Antibody variants against a bacterial ASCH domain-containing protein

Target sequence: MMKFSKEYSKLTKKRFTTIRKNTRRYKPESIYDIITPKQKFRARIISREYITKKDITDFIALYDADCFYKRELIELLEKWYGEHFDDFVLITLERIDE

Starting antibody Fv, numbered sequentially along each chain: VH: QVQLQESGPGLVKPSETLSLTCTVSGFSVSFYPLHWVRQAPGKGLEWLGVISFIGKTNYNTPFTSRLTISVDTSKNQFSLKLSSVTAADTAVYYCARGEEGALDHWGQGTLVTVSS VL: EIVLTQSPDFQSVTPKEKVTITCRASQSVKTYLHWYQQKPDQSPKLLIKHASTLESGIPSRFSGSGSGTDFTLTINSLEAEDAATYYCQQDNSYPFTFGQGTKLEIK

This is the structural model for those sequences.
Amino acid sequence: MMKFSKEYSKLTKKRFTTIRKNTRRYKPESIYDIITPKQKFRARIISREYITKKDITDFIALYDADCFYKRELIELLEKWYGEHFDDFVLITLERIDE
Amino acid sequence: QVQLQESGPGLVKPSETLSLTCTVSGFSVSFYPLHWVRQAPGKGLEWLGVISFIGKTNYNTPFTSRLTISVDTSKNQFSLKLSSVTAADTAVYYCARGEEGALDHWGQGTLVTVSS
Amino acid sequence: EIVLTQSPDFQSVTPKEKVTITCRASQSVKTYLHWYQQKPDQSPKLLIKHASTLESGIPSRFSGSGSGTDFTLTINSLEAEDAATYYCQQDNSYPFTFGQGTKLEIK
Repeated sequence: MMKFSKEYSKLTKKRFTTIRKNTRRYKPESIYDIITPKQKFRARIISREYITKKDITDFIALYDADCFYKRELIELLEKWYGEHFDDFVLITLERIDE
Repeated sequence: QVQLQESGPGLVKPSETLSLTCTVSGFSVSFYPLHWVRQAPGKGLEWLGVISFIGKTNYNTPFTSRLTISVDTSKNQFSLKLSSVTAADTAVYYCARGEEGALDHWGQGTLVTVSS
Repeated sequence: EIVLTQSPDFQSVTPKEKVTITCRASQSVKTYLHWYQQKPDQSPKLLIKHASTLESGIPSRFSGSGSGTDFTLTINSLEAEDAATYYCQQDNSYPFTFGQGTKLEIK
């Protein structure tokens, strides 16, 4: 199960991303229930990439989190995971149409 | 070479809508947040708002009811509409590109005068 | 809304002198503060980003410093072409805001 705190614009797409702390639970080909305030659907992990805050661009911030600038996304990640935590994964998911 | 250029009518009557277009070359509007800033004659700079290529906007508080910023990715343009204008809206209007919160490239500006 | 207050509003300066302009924020903007130069009848030009990073193509006599609420733009040896109005701008929070400007003139 993956939860999203709001209806990010990416969630209307066939493929979308999420940035999470680096753990062993996000394996390629795994299927997750995607839970948002208004929606539930299933998606498959199609790729996983190790990243740090330095790898975050304005483009990633916009597509992943509906932020205008990377500073905004970095601040959210620091709020969620702590100011000194810098071990993330960028997960690409593909929506399963049923 | 990165360029932005404002265009639109230089004279607008009170109570009407000011409408400007920024035409961009040397980069795609799909990759940068895009801003409007204005400057009344002899005065300082005033930030109006920002738009992303997906249509997300943020407007300066006094303008939230009157300001519309829109983007046309196929034309590599973005635009500003300011409704119900008064003489206080007379200014040079600039479009600008955002990068990491700084405005790194600006248009030359266009003077819009609000007068009867 | 974060208010940026520049000092001085106006300064008449001699070429080759060191010039210091300050910008004070009403609350912390961390390092998210930028400096612009505007010459008469021209658009603003980015000089310094993120408090201290010199923009490409800007002469090295320009430098910036500070964090939190207090920021400084320094022109180490003033040139005649530096006569302009200078603005600080923050992007720490929306709305983005500018300082009121500092006008430099040559004696």

All structures and binding effects here are model predictions, not experimental measurements.

Q: What does heavy E99→Y do in CDR-H3?

A: Predicted binding is greatly improved, and this variant becomes the incumbent. Both side chains only graze target D58 and Y69, so direct contacts do not explain the gain, though removing a negative charge near target D58 may help. Elsewhere, heavy S30 gains a backbone hydrogen bond to target Y63, and heavy I54 moves from target L62 to S9. Heavy S52 also leaves target L62, and light K30 loses its salt bridge to target E75.

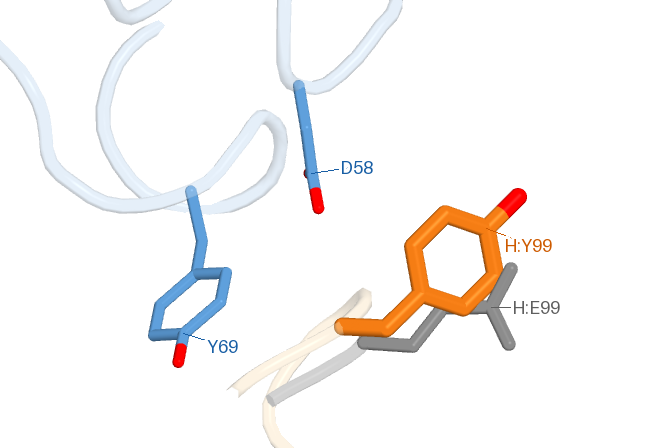
Heavy E99→Y beside target D58 and Y69, with the old side chain gray, the new one orange and target residues blue. These views use one predicted model apiece and draw its polar contacts as dashes; some don't hold up in repeat predictions, and the text doesn't count them.

Q: How does heavy S52→L + heavy K56→I fare in CDR-H2?

A: It is predicted to bind far worse than the incumbent. Both original residues rest against target F68, and the lysine hydrogen-bonds to the backbone of target D66. Isoleucine cannot supply that bond and leucine may crowd the ring, but the variant has no reliable pose to confirm either explanation.

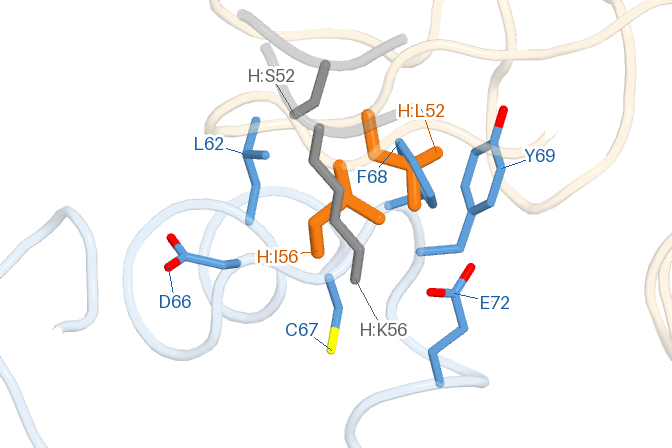
Heavy S52→L + heavy K56→I, overlaid on the earlier pose near target L62, D66 and F68.

Q: What happens with heavy Y99→E + heavy L103→I?

A: Predicted binding is sharply reduced. In the incumbent, heavy Y99 only brushes the target and heavy L103 makes no lasting contact; the variant's placement is uncertain. Given the earlier comparison at heavy 99, the returning glutamate is the likelier cause.

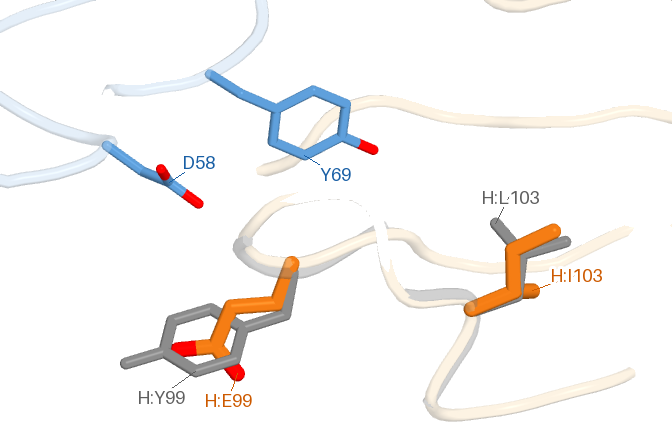
Heavy Y99→E + heavy L103→I, superimposed on the earlier pose beside target D58 and Y69.

Q: What is the effect of heavy P33→K + heavy E100→S?

A: The pair is computed to be highly unfavorable. Heavy P33 in CDR-H1 lies against target F68 and Y69, while heavy E100 in CDR-H3 forms a salt bridge with target K70 and a backbone hydrogen bond to target D58. No dependable pose emerges. A long, charged lysine may suit the aromatic patch poorly, and serine cannot keep the salt bridge.

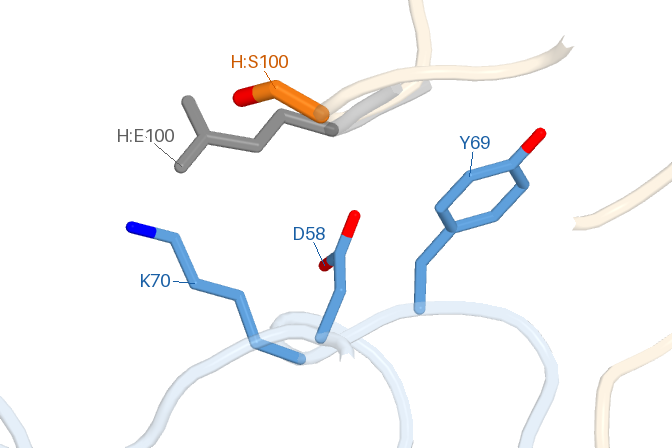
Heavy E100→S with target D58, Y69 and K70.

Q: How does heavy Y99→H compare?

A: It is predicted to bind much worse. Histidine skims target D58 and Y69 as tyrosine does, but neighboring heavy E100 stops packing against target K70. Avoiding a negative charge therefore seems insufficient, and tyrosine may also help shape the loop.

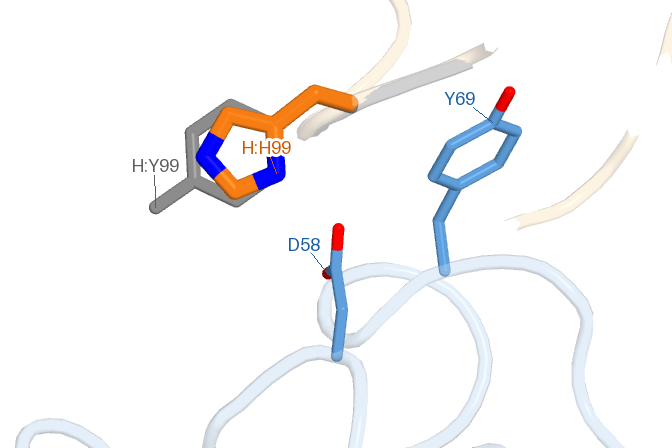
Heavy Y99→H next to target D58 and Y69.

Q: What about heavy G101→F in CDR-H3?

A: Predicted binding is greatly reduced. The glycine lies just within reach of target Y69, and the variant cannot be placed with confidence. A phenyl ring is plausibly too large for this space.

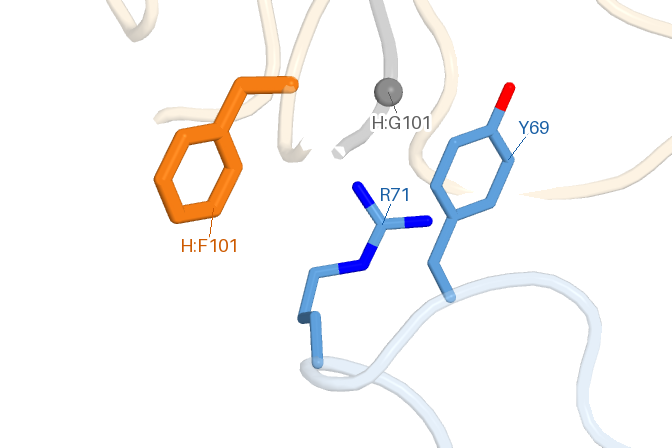
Heavy G101→F near target Y69 and R71.

Q: What comes of heavy G98→S + light D91→A?

A: The combination is computed to be strongly unfavorable. Heavy G98 has only marginal contact with target Y69, whereas light D91 in CDR-L3 holds target R71 through a salt bridge and a backbone hydrogen bond. Losing that charge pair is a reasonable explanation, but the pose is unresolved and serine could also disturb CDR-H3.

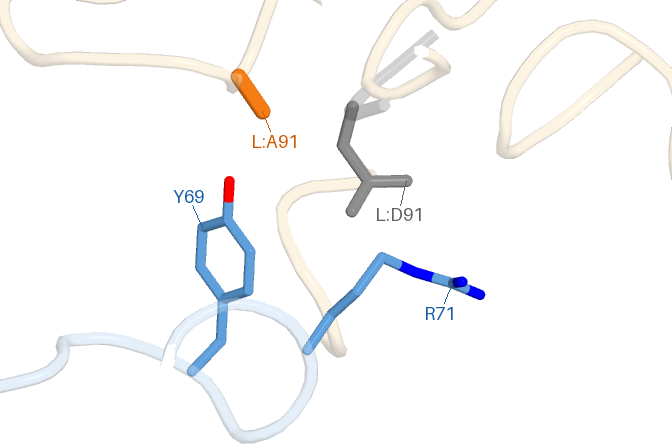
Light D91→A with target Y69 and R71.

Q: How does heavy F31→K + heavy E100→D perform?

A: It is predicted to bind worse. In CDR-H1, heavy F31 touches target F59 and Y63, while lysine keeps only the first. Heavy D100 retains the salt bridge to target K70 and the backbone bond to target D58, but puts its negative charge close to that aspartate. Lost aromatic packing and repulsion could both contribute.

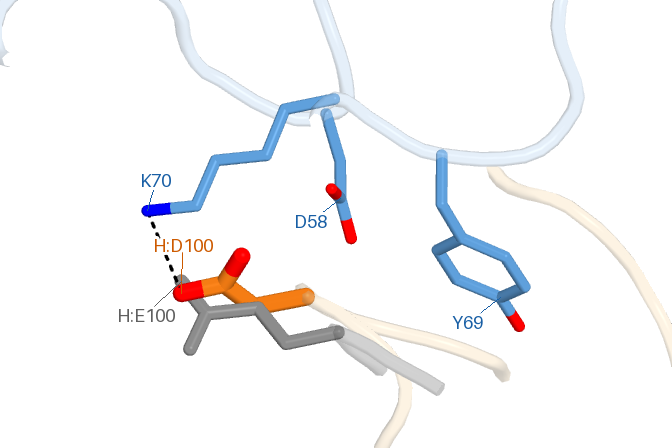
Heavy E100→D beside target D58, Y69 and K70.

Q: What does heavy I51→F + heavy F53→M do in CDR-H2?

A: Predicted binding is reduced by a wide margin. Heavy I51 scarcely meets target F68, while heavy F53 sits against target L62 and Y63. Extra bulk at the first position may distort the loop, and methionine may replace the flat ring poorly, though there is no trustworthy pose to check.

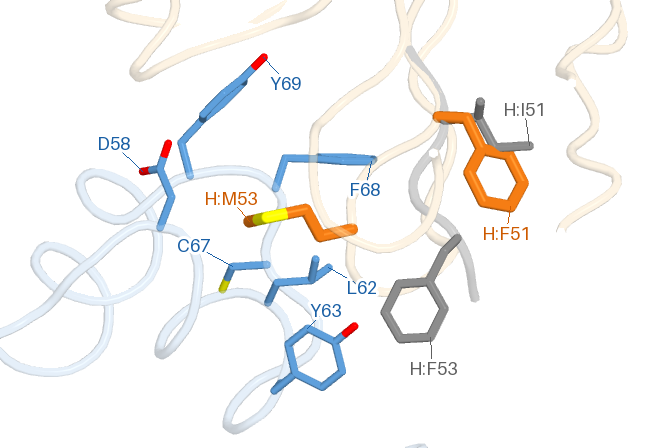
Heavy I51→F + heavy F53→M, laid over the earlier pose near target L62, Y63 and F68.

Q: What happens with heavy F31→W + heavy K56→T?

A: The pair is computed to be unfavorable. Tryptophan fails to keep steady contact with target F59 and Y63, and threonine stays on target F68 but loses the hydrogen bond to target D66. Nearby contacts shift toward target L62 and F59, while heavy S30 releases target Y63 and heavy I54 leaves target S9 and D66. The gains apparently do not cover the losses.

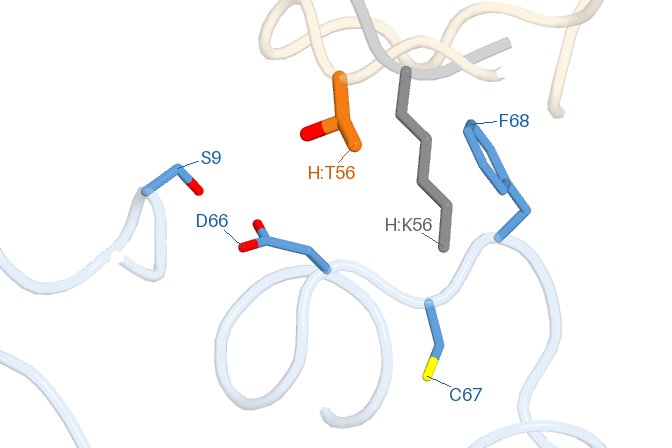
Heavy K56→T with target S9, D66, C67 and F68.

Q: How does heavy T57→W + heavy E100→K fare?

A: It is predicted to bind far worse. Heavy T57 in CDR-H2 only brushes target F68, so tryptophan's part is unclear, and the variant has no settled pose. Lysine replaces the acidic partner of target K70 with a like charge, which probably repels it.

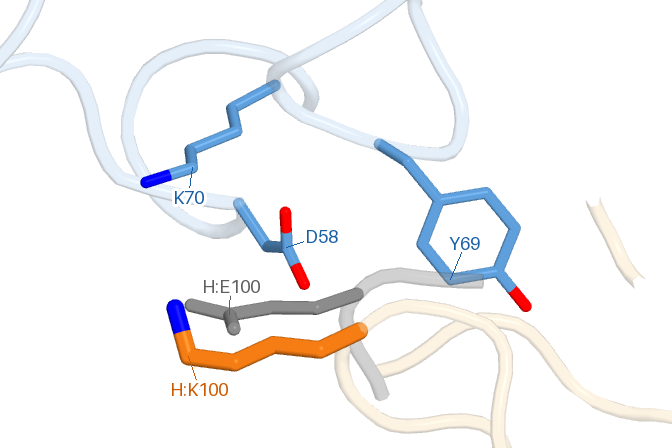
Heavy E100→K near target D58, Y69 and K70.

Q: What is the effect of heavy N58→Y + light D91→Y?

A: Predicted binding is greatly reduced. Heavy 58 in CDR-H2 still contacts target F68. Light Y91 lies against target R71 and keeps the backbone bond, but loses the salt bridge. Among other shifts, light K30 regains target E75, while heavy S30 and I54 lose contacts. Both variants lacking light D91 do badly, suggesting that its charge matters, although neither isolates it.

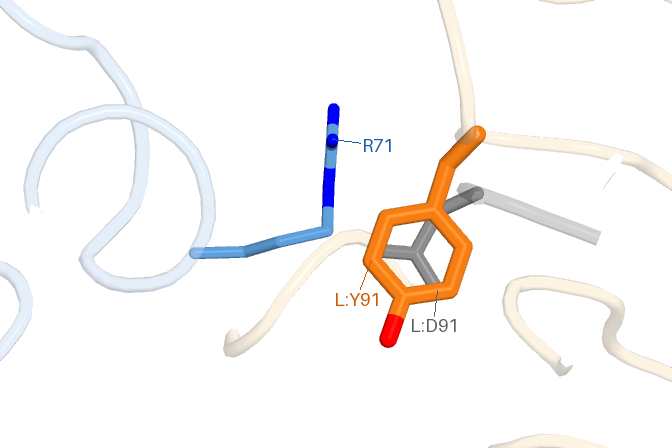
Light D91→Y beside target R71.

Q: What does heavy E100→D do alone?

A: It is computed to be strongly unfavorable. Aspartate keeps the charge but is one carbon shorter, which may make it harder to reach target K70 while avoiding target D58. No reliable pose is obtained, and the contacts do not explain why the penalty is milder when heavy F31→K accompanies it.

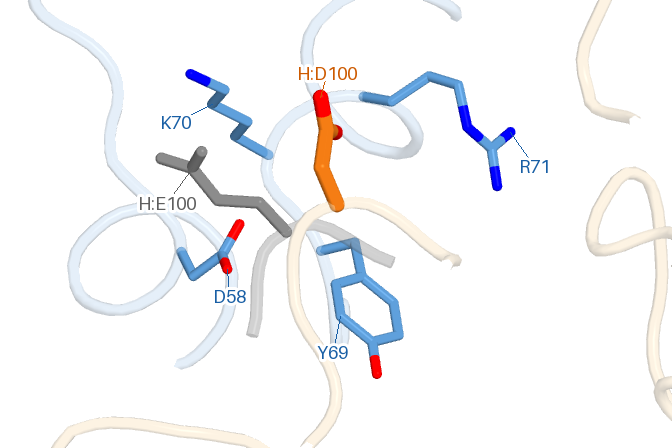
Heavy E100→D with target D58, Y69, K70 and R71.

Q: What comes of heavy F53→Y + heavy G101→A?

A: Predicted binding is improved, and both changes join heavy Y99 in the incumbent. Tyrosine preserves the ring's contacts with target L62 and Y63. Alanine packs against target Y69, which glycine hardly reaches, suggesting room for a methyl group where phenylalanine seems too large. Either change, or both, could supply the gain.

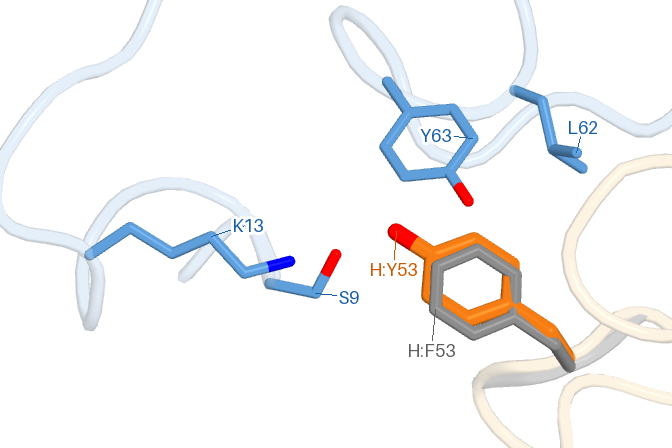
Heavy F53→Y near target S9, K13, L62 and Y63.

Q: How does heavy E100→Q + heavy A101→G compare?

A: It is predicted to bind much worse than the incumbent. Glutamine is about as long as glutamate but neutral, and both the salt bridge to target K70 and the backbone bond to target D58 disappear. Glycine gives up the packing against target Y69. Together these losses appear to loosen the hold of CDR-H3.

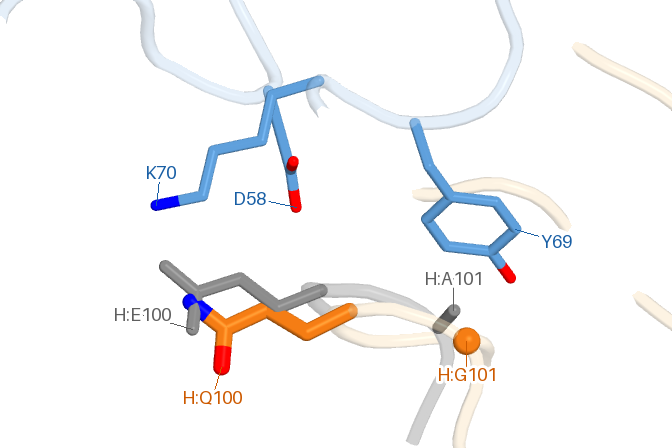
Heavy E100→Q + heavy A101→G beside target D58, Y69 and K70.

Q: What about heavy K56→L + light Y32→E?

A: Predicted binding is sharply reduced. Light E32 in CDR-L1 stays against target R71 and adds a salt bridge to it. Leucine touches target D66 and F68 but cannot make lysine's hydrogen bond. CDR-H2 gains contacts with target L62 and Y63, yet heavy F31 leaves target F59, heavy I54 leaves target D66, and heavy E100 loses its bond to target D58. The new salt bridge seems unable to offset this wider disruption.

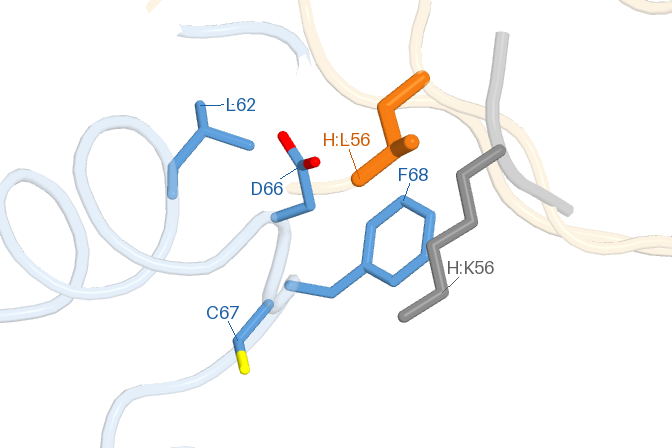
Heavy K56→L with target L62, D66, C67 and F68.

Q: What happens with heavy N58→D + light N92→K?

A: The variant is predicted to bind better and becomes the incumbent. Heavy D58 rests on target F68 as the asparagine does. Light K92 in CDR-L3 keeps the backbone bond to target R71 and adds a salt bridge to target E75. That attraction may outweigh the like charge now close to target R71, though the two changes are not tested separately.

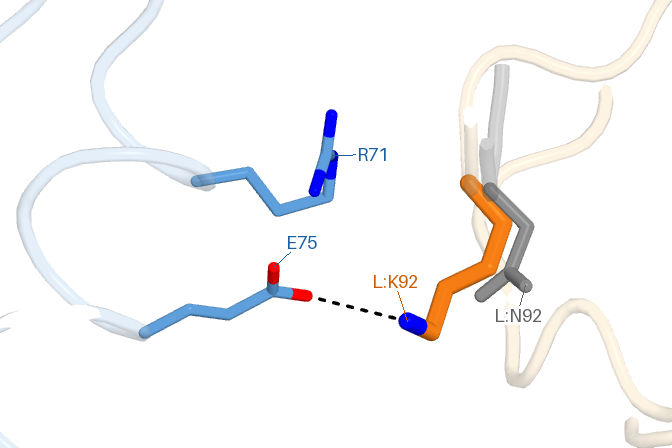
Light N92→K beside target R71 and E75.

Q: How does heavy G55→D + light T31→K perform?

A: Predicted binding is essentially unchanged, and the incumbent stays. Neither position, in CDR-H2 and CDR-L1 respectively, makes a persistent target contact before or after, which probably explains why the new charges matter so little.

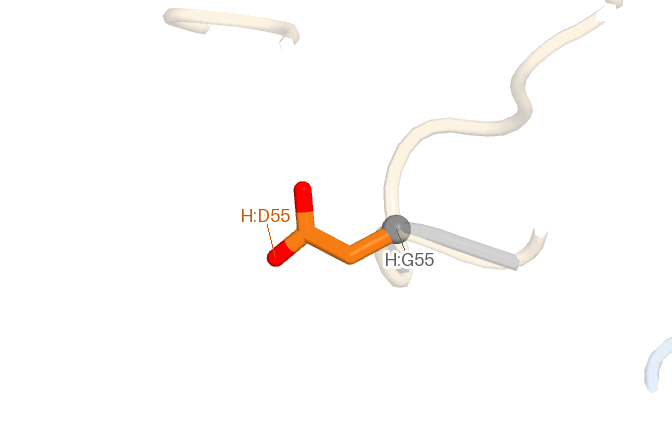
Heavy G55→D, with no target residue near enough to be drawn.

Q: Which design ranks highest overall?

A: It carries heavy F53→Y + heavy N58→D + heavy E99→Y + heavy G101→A + light N92→K. It is predicted to bind far better than the start, with a confidently modelled interface.

Its sequence is: VH: QVQLQESGPGLVKPSETLSLTCTVSGFSVSFYPLHWVRQAPGKGLEWLGVISYIGKTDYNTPFTSRLTISVDTSKNQFSLKLSSVTAADTAVYYCARGYEAALDHWGQGTLVTVSS VL: EIVLTQSPDFQSVTPKEKVTITCRASQSVKTYLHWYQQKPDQSPKLLIKHASTLESGIPSRFSGSGSGTDFTLTINSLEAEDAATYYCQQDKSYPFTFGQGTKLEIK

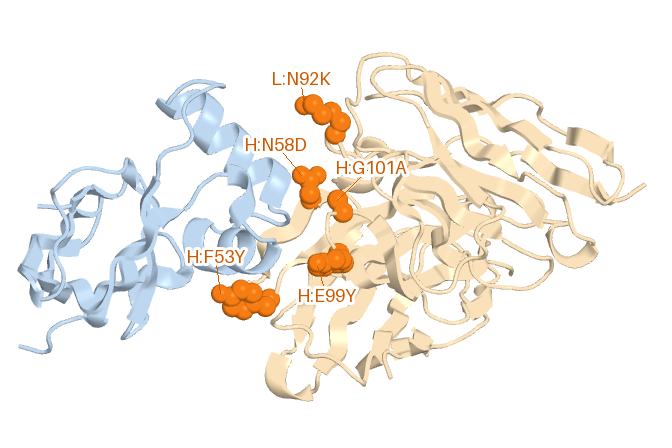
The whole final complex, with the target pale blue, the binder pale orange and side chains that differ from the start shown as orange spheres.

Q: What does this target want from a binder?

A: The predictions favor close packing around target F68 and Y69. Heavy P33, V50, S52 and D58 and light Y94 surround the first ring, while heavy P33, H35 and A101 and light F96 meet the second, with heavy H35 adding a hydrogen bond. Heavy 101 appears to need a small side chain. Over target F59, L62 and Y63, the favored designs place single aromatic rings at heavy 31 and 53. At heavy 99, tyrosine is strongly preferred to glutamate or histidine despite little direct contact.

Around this core, the predictions favor matched polar partners: heavy E100 for target K70, light D91 for target R71, light K92 for target E75, light Y94 for target E72, and heavy K56 for the backbone of target D66. They argue against shortening, neutralizing or reversing the charge of heavy E100, removing the acid at light 91 or the lysine at heavy 56, and putting bulky residues at heavy 33, 52 or 101. Of these preferences, only those at heavy 99, against heavy D100 and against heavy F101 rest on single changes; the rest are inferred from paired changes and modelled contacts.